Student: The target is an ArsR/SmtB family transcription factor from Fructobacillus, or possibly one domain of it: MDKVTRAELVQLFKILASEKRLAILDKLSNRAYTVNELGEELQIEQSVLSHQLRRLRDEQVVQIEKTGRQVHYMLKDEHLSDLLDSAMDHGKHVTRQPI

The starting design is a 63-residue minibinder: MTEEERERLENSPAFRLAWAMFEAFARRFFEEGEDTAESRELREELRDAVLRGAKEAEEEEEE

Co-folded model of the target and the binder:
Amino acid sequence: MDKVTRAELVQLFKILASEKRLAILDKLSNRAYTVNELGEELQIEQSVLSHQLRRLRDEQVVQIEKTGRQVHYMLKDEHLSDLLDSAMDHGKHVTRQPI
Amino acid sequence: MTEEERERLENSPAFRLAWAMFEAFARRFFEEGEDTAESRELREELRDAVLRGAKEAEEEEEE
């Protein structure tokens, strides 16, 4: 906990209170994704997905990396990834395996 | 936020998922029964934040 400030933790869980954002973040906790890949795996329309990714980027939860014409989305930093892995492990254990 | 709205949001899918994730996180970093004024205040602040987030998510989808 020492790396994550109280304010950042509070903001993070506020952002997590969305089923669509949680599904996106679960995928990104495993690897970087393009918008197309996320849309296919999550069955979310691309305009909706783009809006949610913009929200997550504005909130400093995800970042992008451009490689040529492709844009990959990934979690902003390592401690966020660790947090999500811990939280999602519980969810996957007690709920349906798809997110 | 009224008590009725708070209770409704606490039963929403968005709140329940996010709070379950927090509880899983807290289990890793907070021992059961290890209560301090500081840890209790943090939990309440997080709960309020998750409630507000769930409300905002509902409003986004209704627009």

Where do they meet?

Tutor: The binder's second and third helices cover a hydrophobic patch that includes the target's Leu9, Val10, Phe13 and Leu22. Around it lie the target's positively charged Arg6, Lys14, Lys20, Arg21 and Arg55. Every structure and binding effect here, however plausible, is a prediction rather than a measurement.

Student: With the starting design as the incumbent, what do the binder edits R28K and F30Y do?

Tutor: Computed binding holds level, so the incumbent stays. Lys28, like the arginine before it, only grazes the target's Ser86. Tyr30 gives up Phe30's contact with the target's Met1, apparently at little cost.

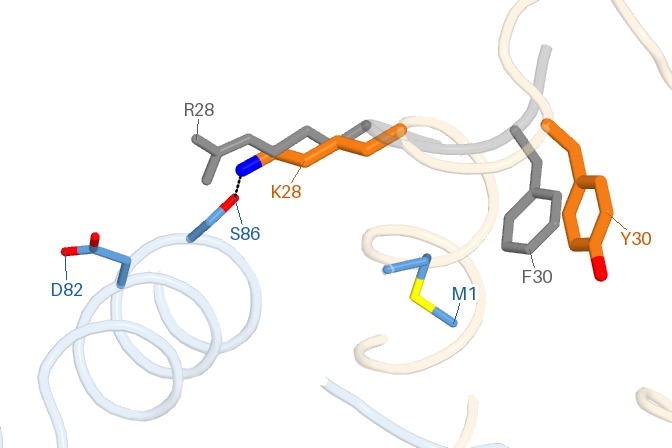
R28K and F30Y near the target's Met1, Asp82 and Ser86, with old side chains gray, new ones orange and target residues blue. Here and below, any dashes link polar atoms that lie close in one sampled model; the description keeps to bonds found in a majority of the models.

Student: What about E41D with A49F?

Tutor: Predicted binding is far weaker, and the mutant has no reliable placement. In the incumbent, Glu41 makes a backbone hydrogen bond with the target's Arg6, and Ala49 rests against its Val10. A phenyl ring may not fit there, though either edit could be responsible.

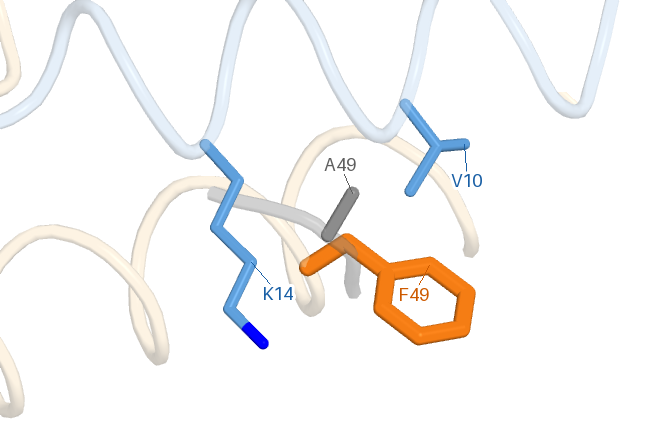
A49F with the target's Val10 and Lys14.

Student: And L42V with R52T?

Tutor: Computed binding hardly moves. Valine lies against the target's Arg6 as leucine does, and Thr52 settles against its Lys14, which Arg52 only brushes. The binder's Glu41 trades its hydrogen bond to Arg6 for a salt bridge, with no evident net benefit.

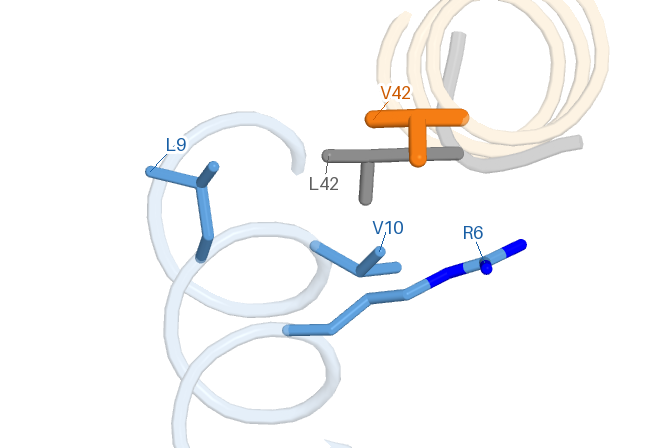
L42V with the target's Arg6, Leu9 and Val10.

Student: How do P13R and F22L fare?

Tutor: Predicted binding is about the same. Arg13 keeps proline's contact with the target's Glu19 and adds a hydrogen bond to its Gln97. Leu22 still meets the target's Phe13, so an aromatic ring seems optional at that binder position.

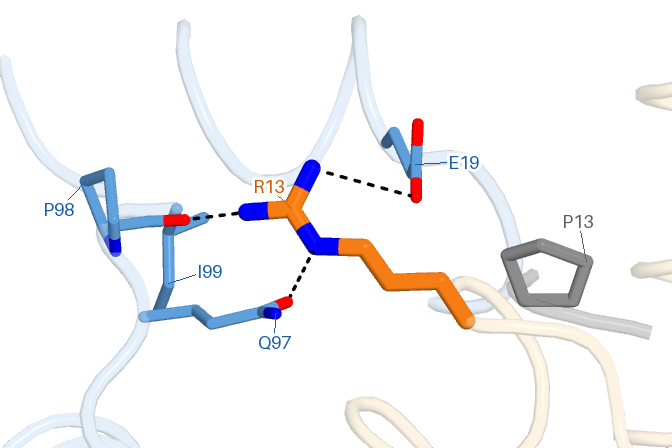
P13R with the target's Glu19, Gln97, Pro98 and Ile99.

Student: What happens with A49L and R52I?

Tutor: Computed binding goes down sharply, and the pose is too uncertain to read new contacts. Both this mutant and the one with A49F enlarge the alanine facing the target's Val10, which suggests crowding.

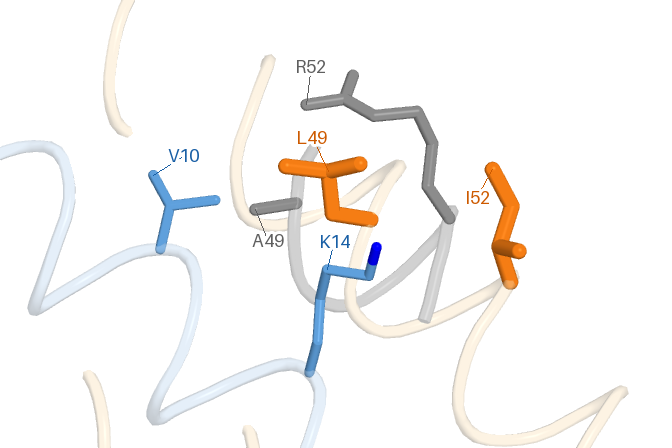
A49L and R52I with the target's Val10 and Lys14.

Student: What of A14I with A18V?

Tutor: Predicted binding is stronger, and this mutant becomes the incumbent. Ala14 scarcely reaches the target's Ala17, Ser18 and Glu19, whereas Ile14 packs against them. Val18 shifts from the target's Ala17 to its Phe13 and Leu16. The branched side chains probably fill space that alanine leaves empty, though their shares can't be separated.

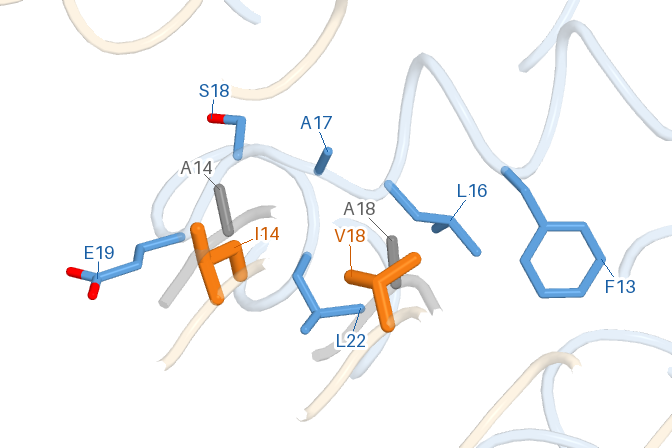
A14I and A18V with the target's Phe13, Leu16, Ala17, Ser18, Glu19 and Leu22.

Student: On that background, what do L46R and A49K do?

Tutor: They make predicted binding much weaker. Leu46 covers the target's Val10 and Phe13, but Arg46 loses Phe13 and brings a positive charge near the target's Arg6. Lys49 presses on Val10, and the binder's Glu45 loses its salt bridge to Arg6. Positive charge seems ill suited to a greasy patch with a basic rim.

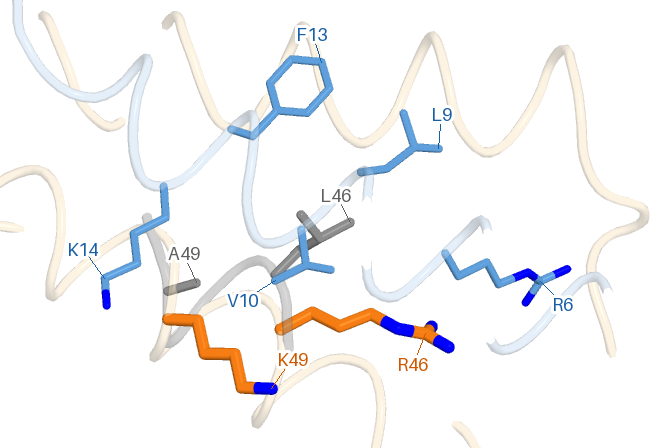
L46R and A49K with the target's Arg6, Leu9, Val10, Phe13 and Lys14.

Student: And F30Y with V50A?

Tutor: Computed binding goes down. Ala50 barely reaches the target's Phe13, which Val50 packs against, and the binder's Phe25 loses that ring too. Tyr30 again leaves the target's Met1, but that is tolerated alongside R28K, so V50A is the likelier cause.

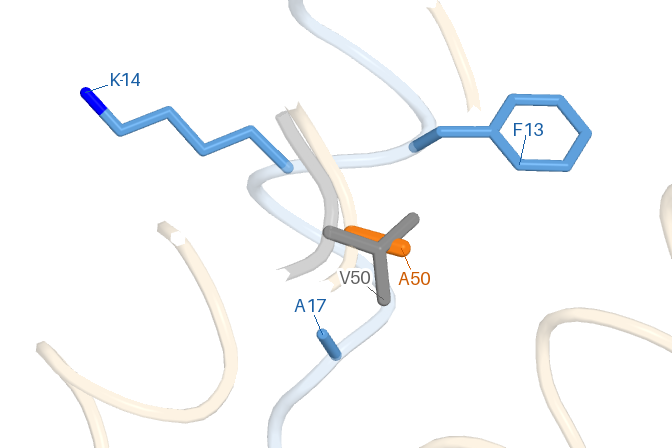
V50A with the target's Phe13, Lys14 and Ala17.

Student: What comes of V18A with E61I?

Tutor: Predicted binding is far weaker. Back as alanine, binder residue 18 leaves the target's Phe13 and Leu16 for its Ala17. Isoleucine cannot replace Glu61's salt bridge to the target's Lys20. Both losses may matter.

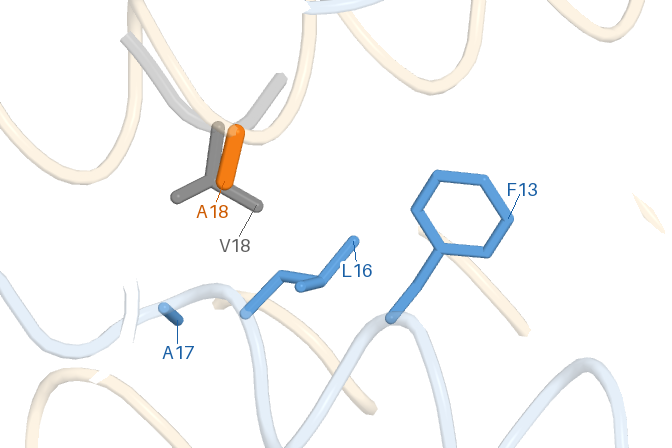
V18A with the target's Phe13, Leu16 and Ala17.

Student: How about A49V with E56R?

Tutor: Computed binding goes down steeply, with no trustworthy pose. The incumbent's Glu56 forms salt bridges with the target's Lys14 and Arg55, which would be expected to repel arginine. Valine also adds bulk near the target's Val10, so there are two suspects.

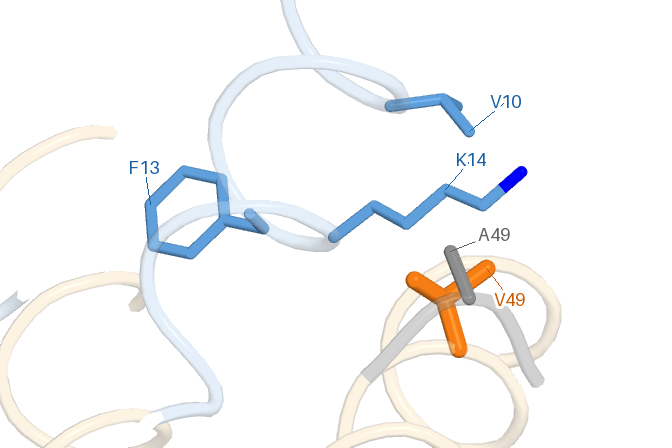
A49V with the target's Val10, Phe13 and Lys14.

Student: What do R52K and E60L give?

Tutor: Weaker predicted binding. Lys52 just skims the target's Lys14, where Arg52 sits close despite their like charges. The probable cost is Leu60, which forfeits glutamate's salt bridges to the target's Arg21 and Arg55 and its hydrogen bond to Gln52. The binder's Glu63 also takes over the target's Lys20 from Glu61.

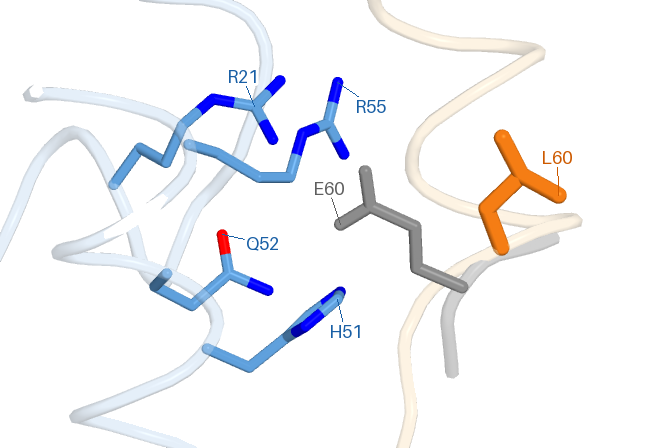
E60L with the target's Arg21, His51, Gln52 and Arg55.

Student: And A49W with G53Q?

Tutor: Computed binding goes down a long way, and the docking is unreliable. Ala49 and Gly53 both lightly touch the target around its Lys14. I infer that the binder's helix runs too close there for large side chains.

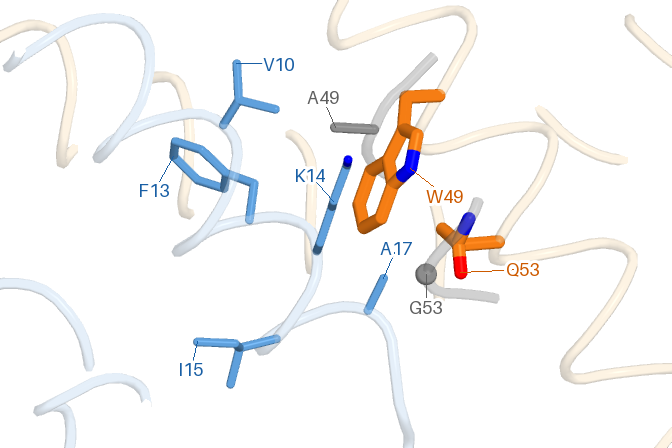
A49W and G53Q with the target's Val10, Phe13, Lys14, Ile15 and Ala17.

Student: What about A24Q with E56K?

Tutor: Predicted binding is weaker. Ala24 nestles against the target's His90, while Gln24 only brushes it. Lys56 replaces salt bridges to the target's Lys14 and Arg55 with a like charge beside Arg55. That fits the E56R result, although neither charge reversal comes alone.

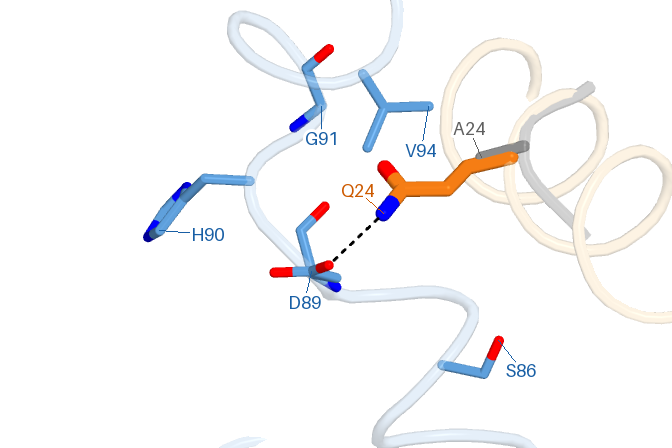
A24Q with the target's Ser86, Asp89, His90, Gly91 and Val94.

Student: How does F22Y with L46V turn out?

Tutor: Computed binding goes up, making this the incumbent. Tyr22 keeps the contact with the target's Phe13, and Val46 keeps Val10 and Phe13. The binder's Leu42 and Ala49 now pack against the target's Leu9 and Lys14, respectively. The helix may seat more closely, but the edited residues' own contacts don't explain the gain.

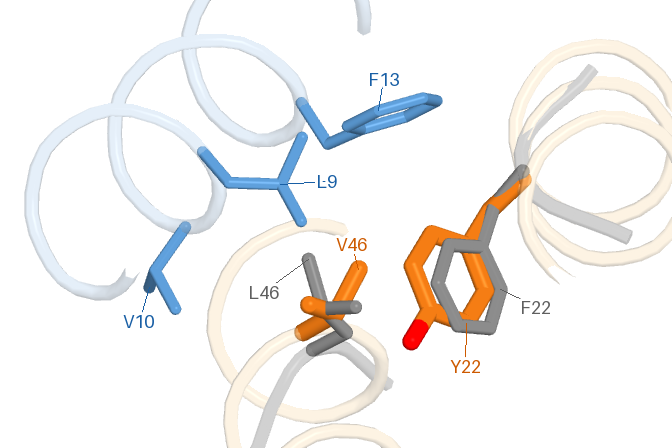
L46V and F22Y with the target's Leu9, Val10 and Phe13.

Student: From there, what do V50I and A54V do?

Tutor: Predicted binding is essentially unchanged. Isoleucine covers the target's Phe13 as valine does, and Val54, like alanine, only grazes its Ala17. The added bulk finds no new partner.

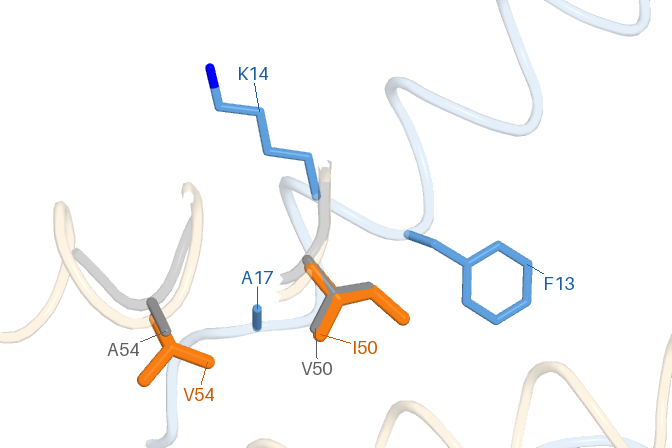
V50I and A54V with the target's Phe13, Lys14 and Ala17.

Student: And A37P with A54V?

Tutor: Computed binding stays about where it is. Binder residue 37 has no lasting target contact as alanine or proline, and Val54 again makes only glancing contact with the target's Ala17.

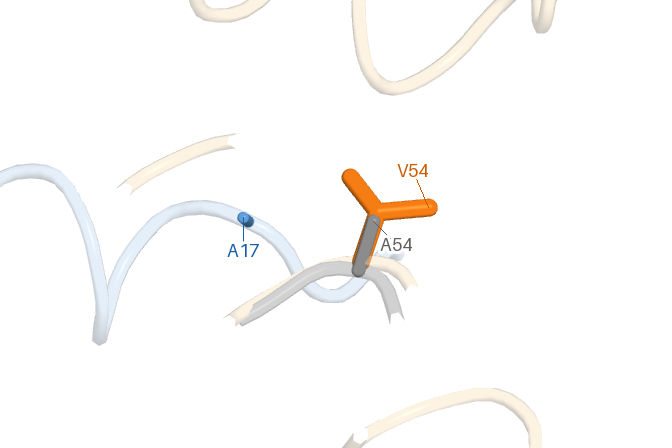
A54V with the target's Ala17.

Student: What of N11R with A57N?

Tutor: There is no clear change in predicted binding. Binder residue 11, in the first helix, makes no steady target contact either way. Asn57 keeps alanine's packing on the target's Ser18 and adds a hydrogen bond to it, yet this pair gains nothing.

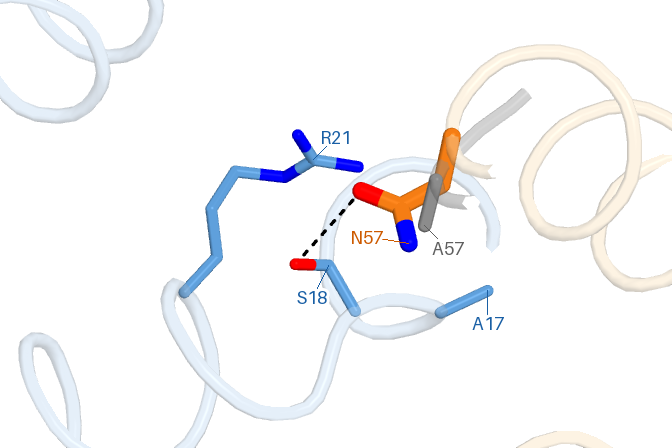
A57N with the target's Ala17, Ser18 and Arg21.

Student: How about L17E with A57N?

Tutor: Predicted binding is stronger, and both edits are kept. Asn57 again hydrogen-bonds to the target's Ser18, while Glu17 largely gives up leucine's packing on its Leu22. The previous mutant suggests that L17E matters, alone or with A57N, but the contacts don't show why. Extra negative charge may suit this basic site.

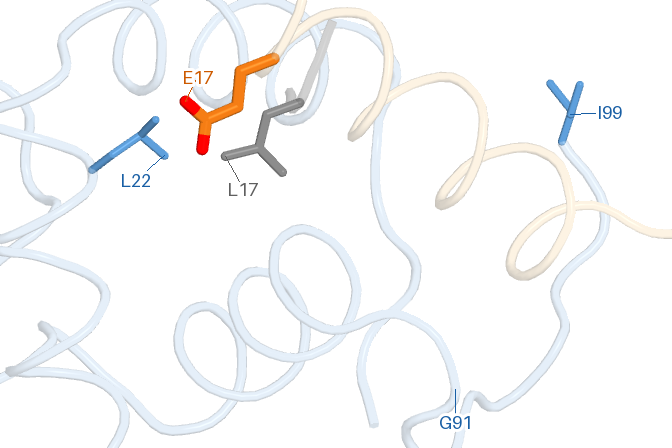
L17E with the target's Leu22, Gly91 and Ile99.

Student: Which design is best overall?

Tutor: That one, carrying A14I, L17E, A18V, F22Y, L46V and A57N. Its predicted binding is far stronger than the starting design's, and its interface is modelled with confidence.

Its sequence is: MTEEERERLENSPIFREVWAMYEAFARRFFEEGEDTAESRELREEVRDAVLRGAKENEEEEEE

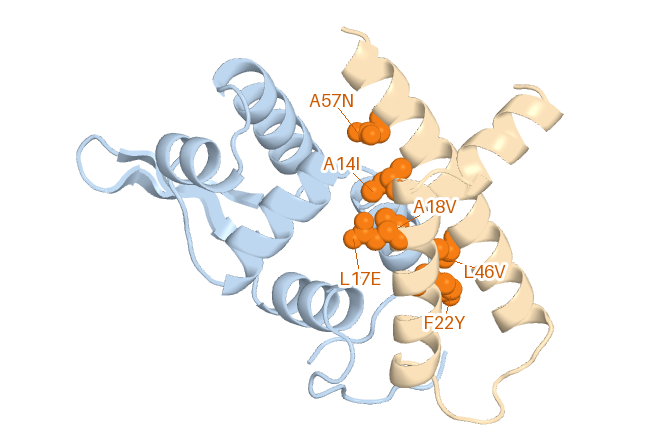
The final complex, with the target pale blue, the binder pale orange and the side chains that differ from the start as orange spheres.

Student: So what does this target want from a binder?

Tutor: The predictions favor hydrophobic cover for the target's Val10, Phe13 and Leu16, supplied by the binder's Val18, Tyr22, Phe25, Val46 and Val50, with Ile14 against the target's Ala17 to Glu19. Around that core they favor acids: the binder's Glu45 for the target's Arg6, Glu56 for Lys14 and Arg55, Glu60 for Arg21 and Arg55, and Glu61 for Lys20. The best design also has the binder's Glu17 and Asn57, the latter bonded to the target's Ser18.

The edits come in pairs, so single-position lessons are inferences. Still, the predictions favor keeping the binder's Ala49 small, since every mutant that enlarges it does far worse, and probably Gly53 too. They argue against shrinking binder residues 18 or 50 to alanine, putting positive charge at 46 or 56, or exchanging the acids at 60 and 61 for hydrophobic side chains.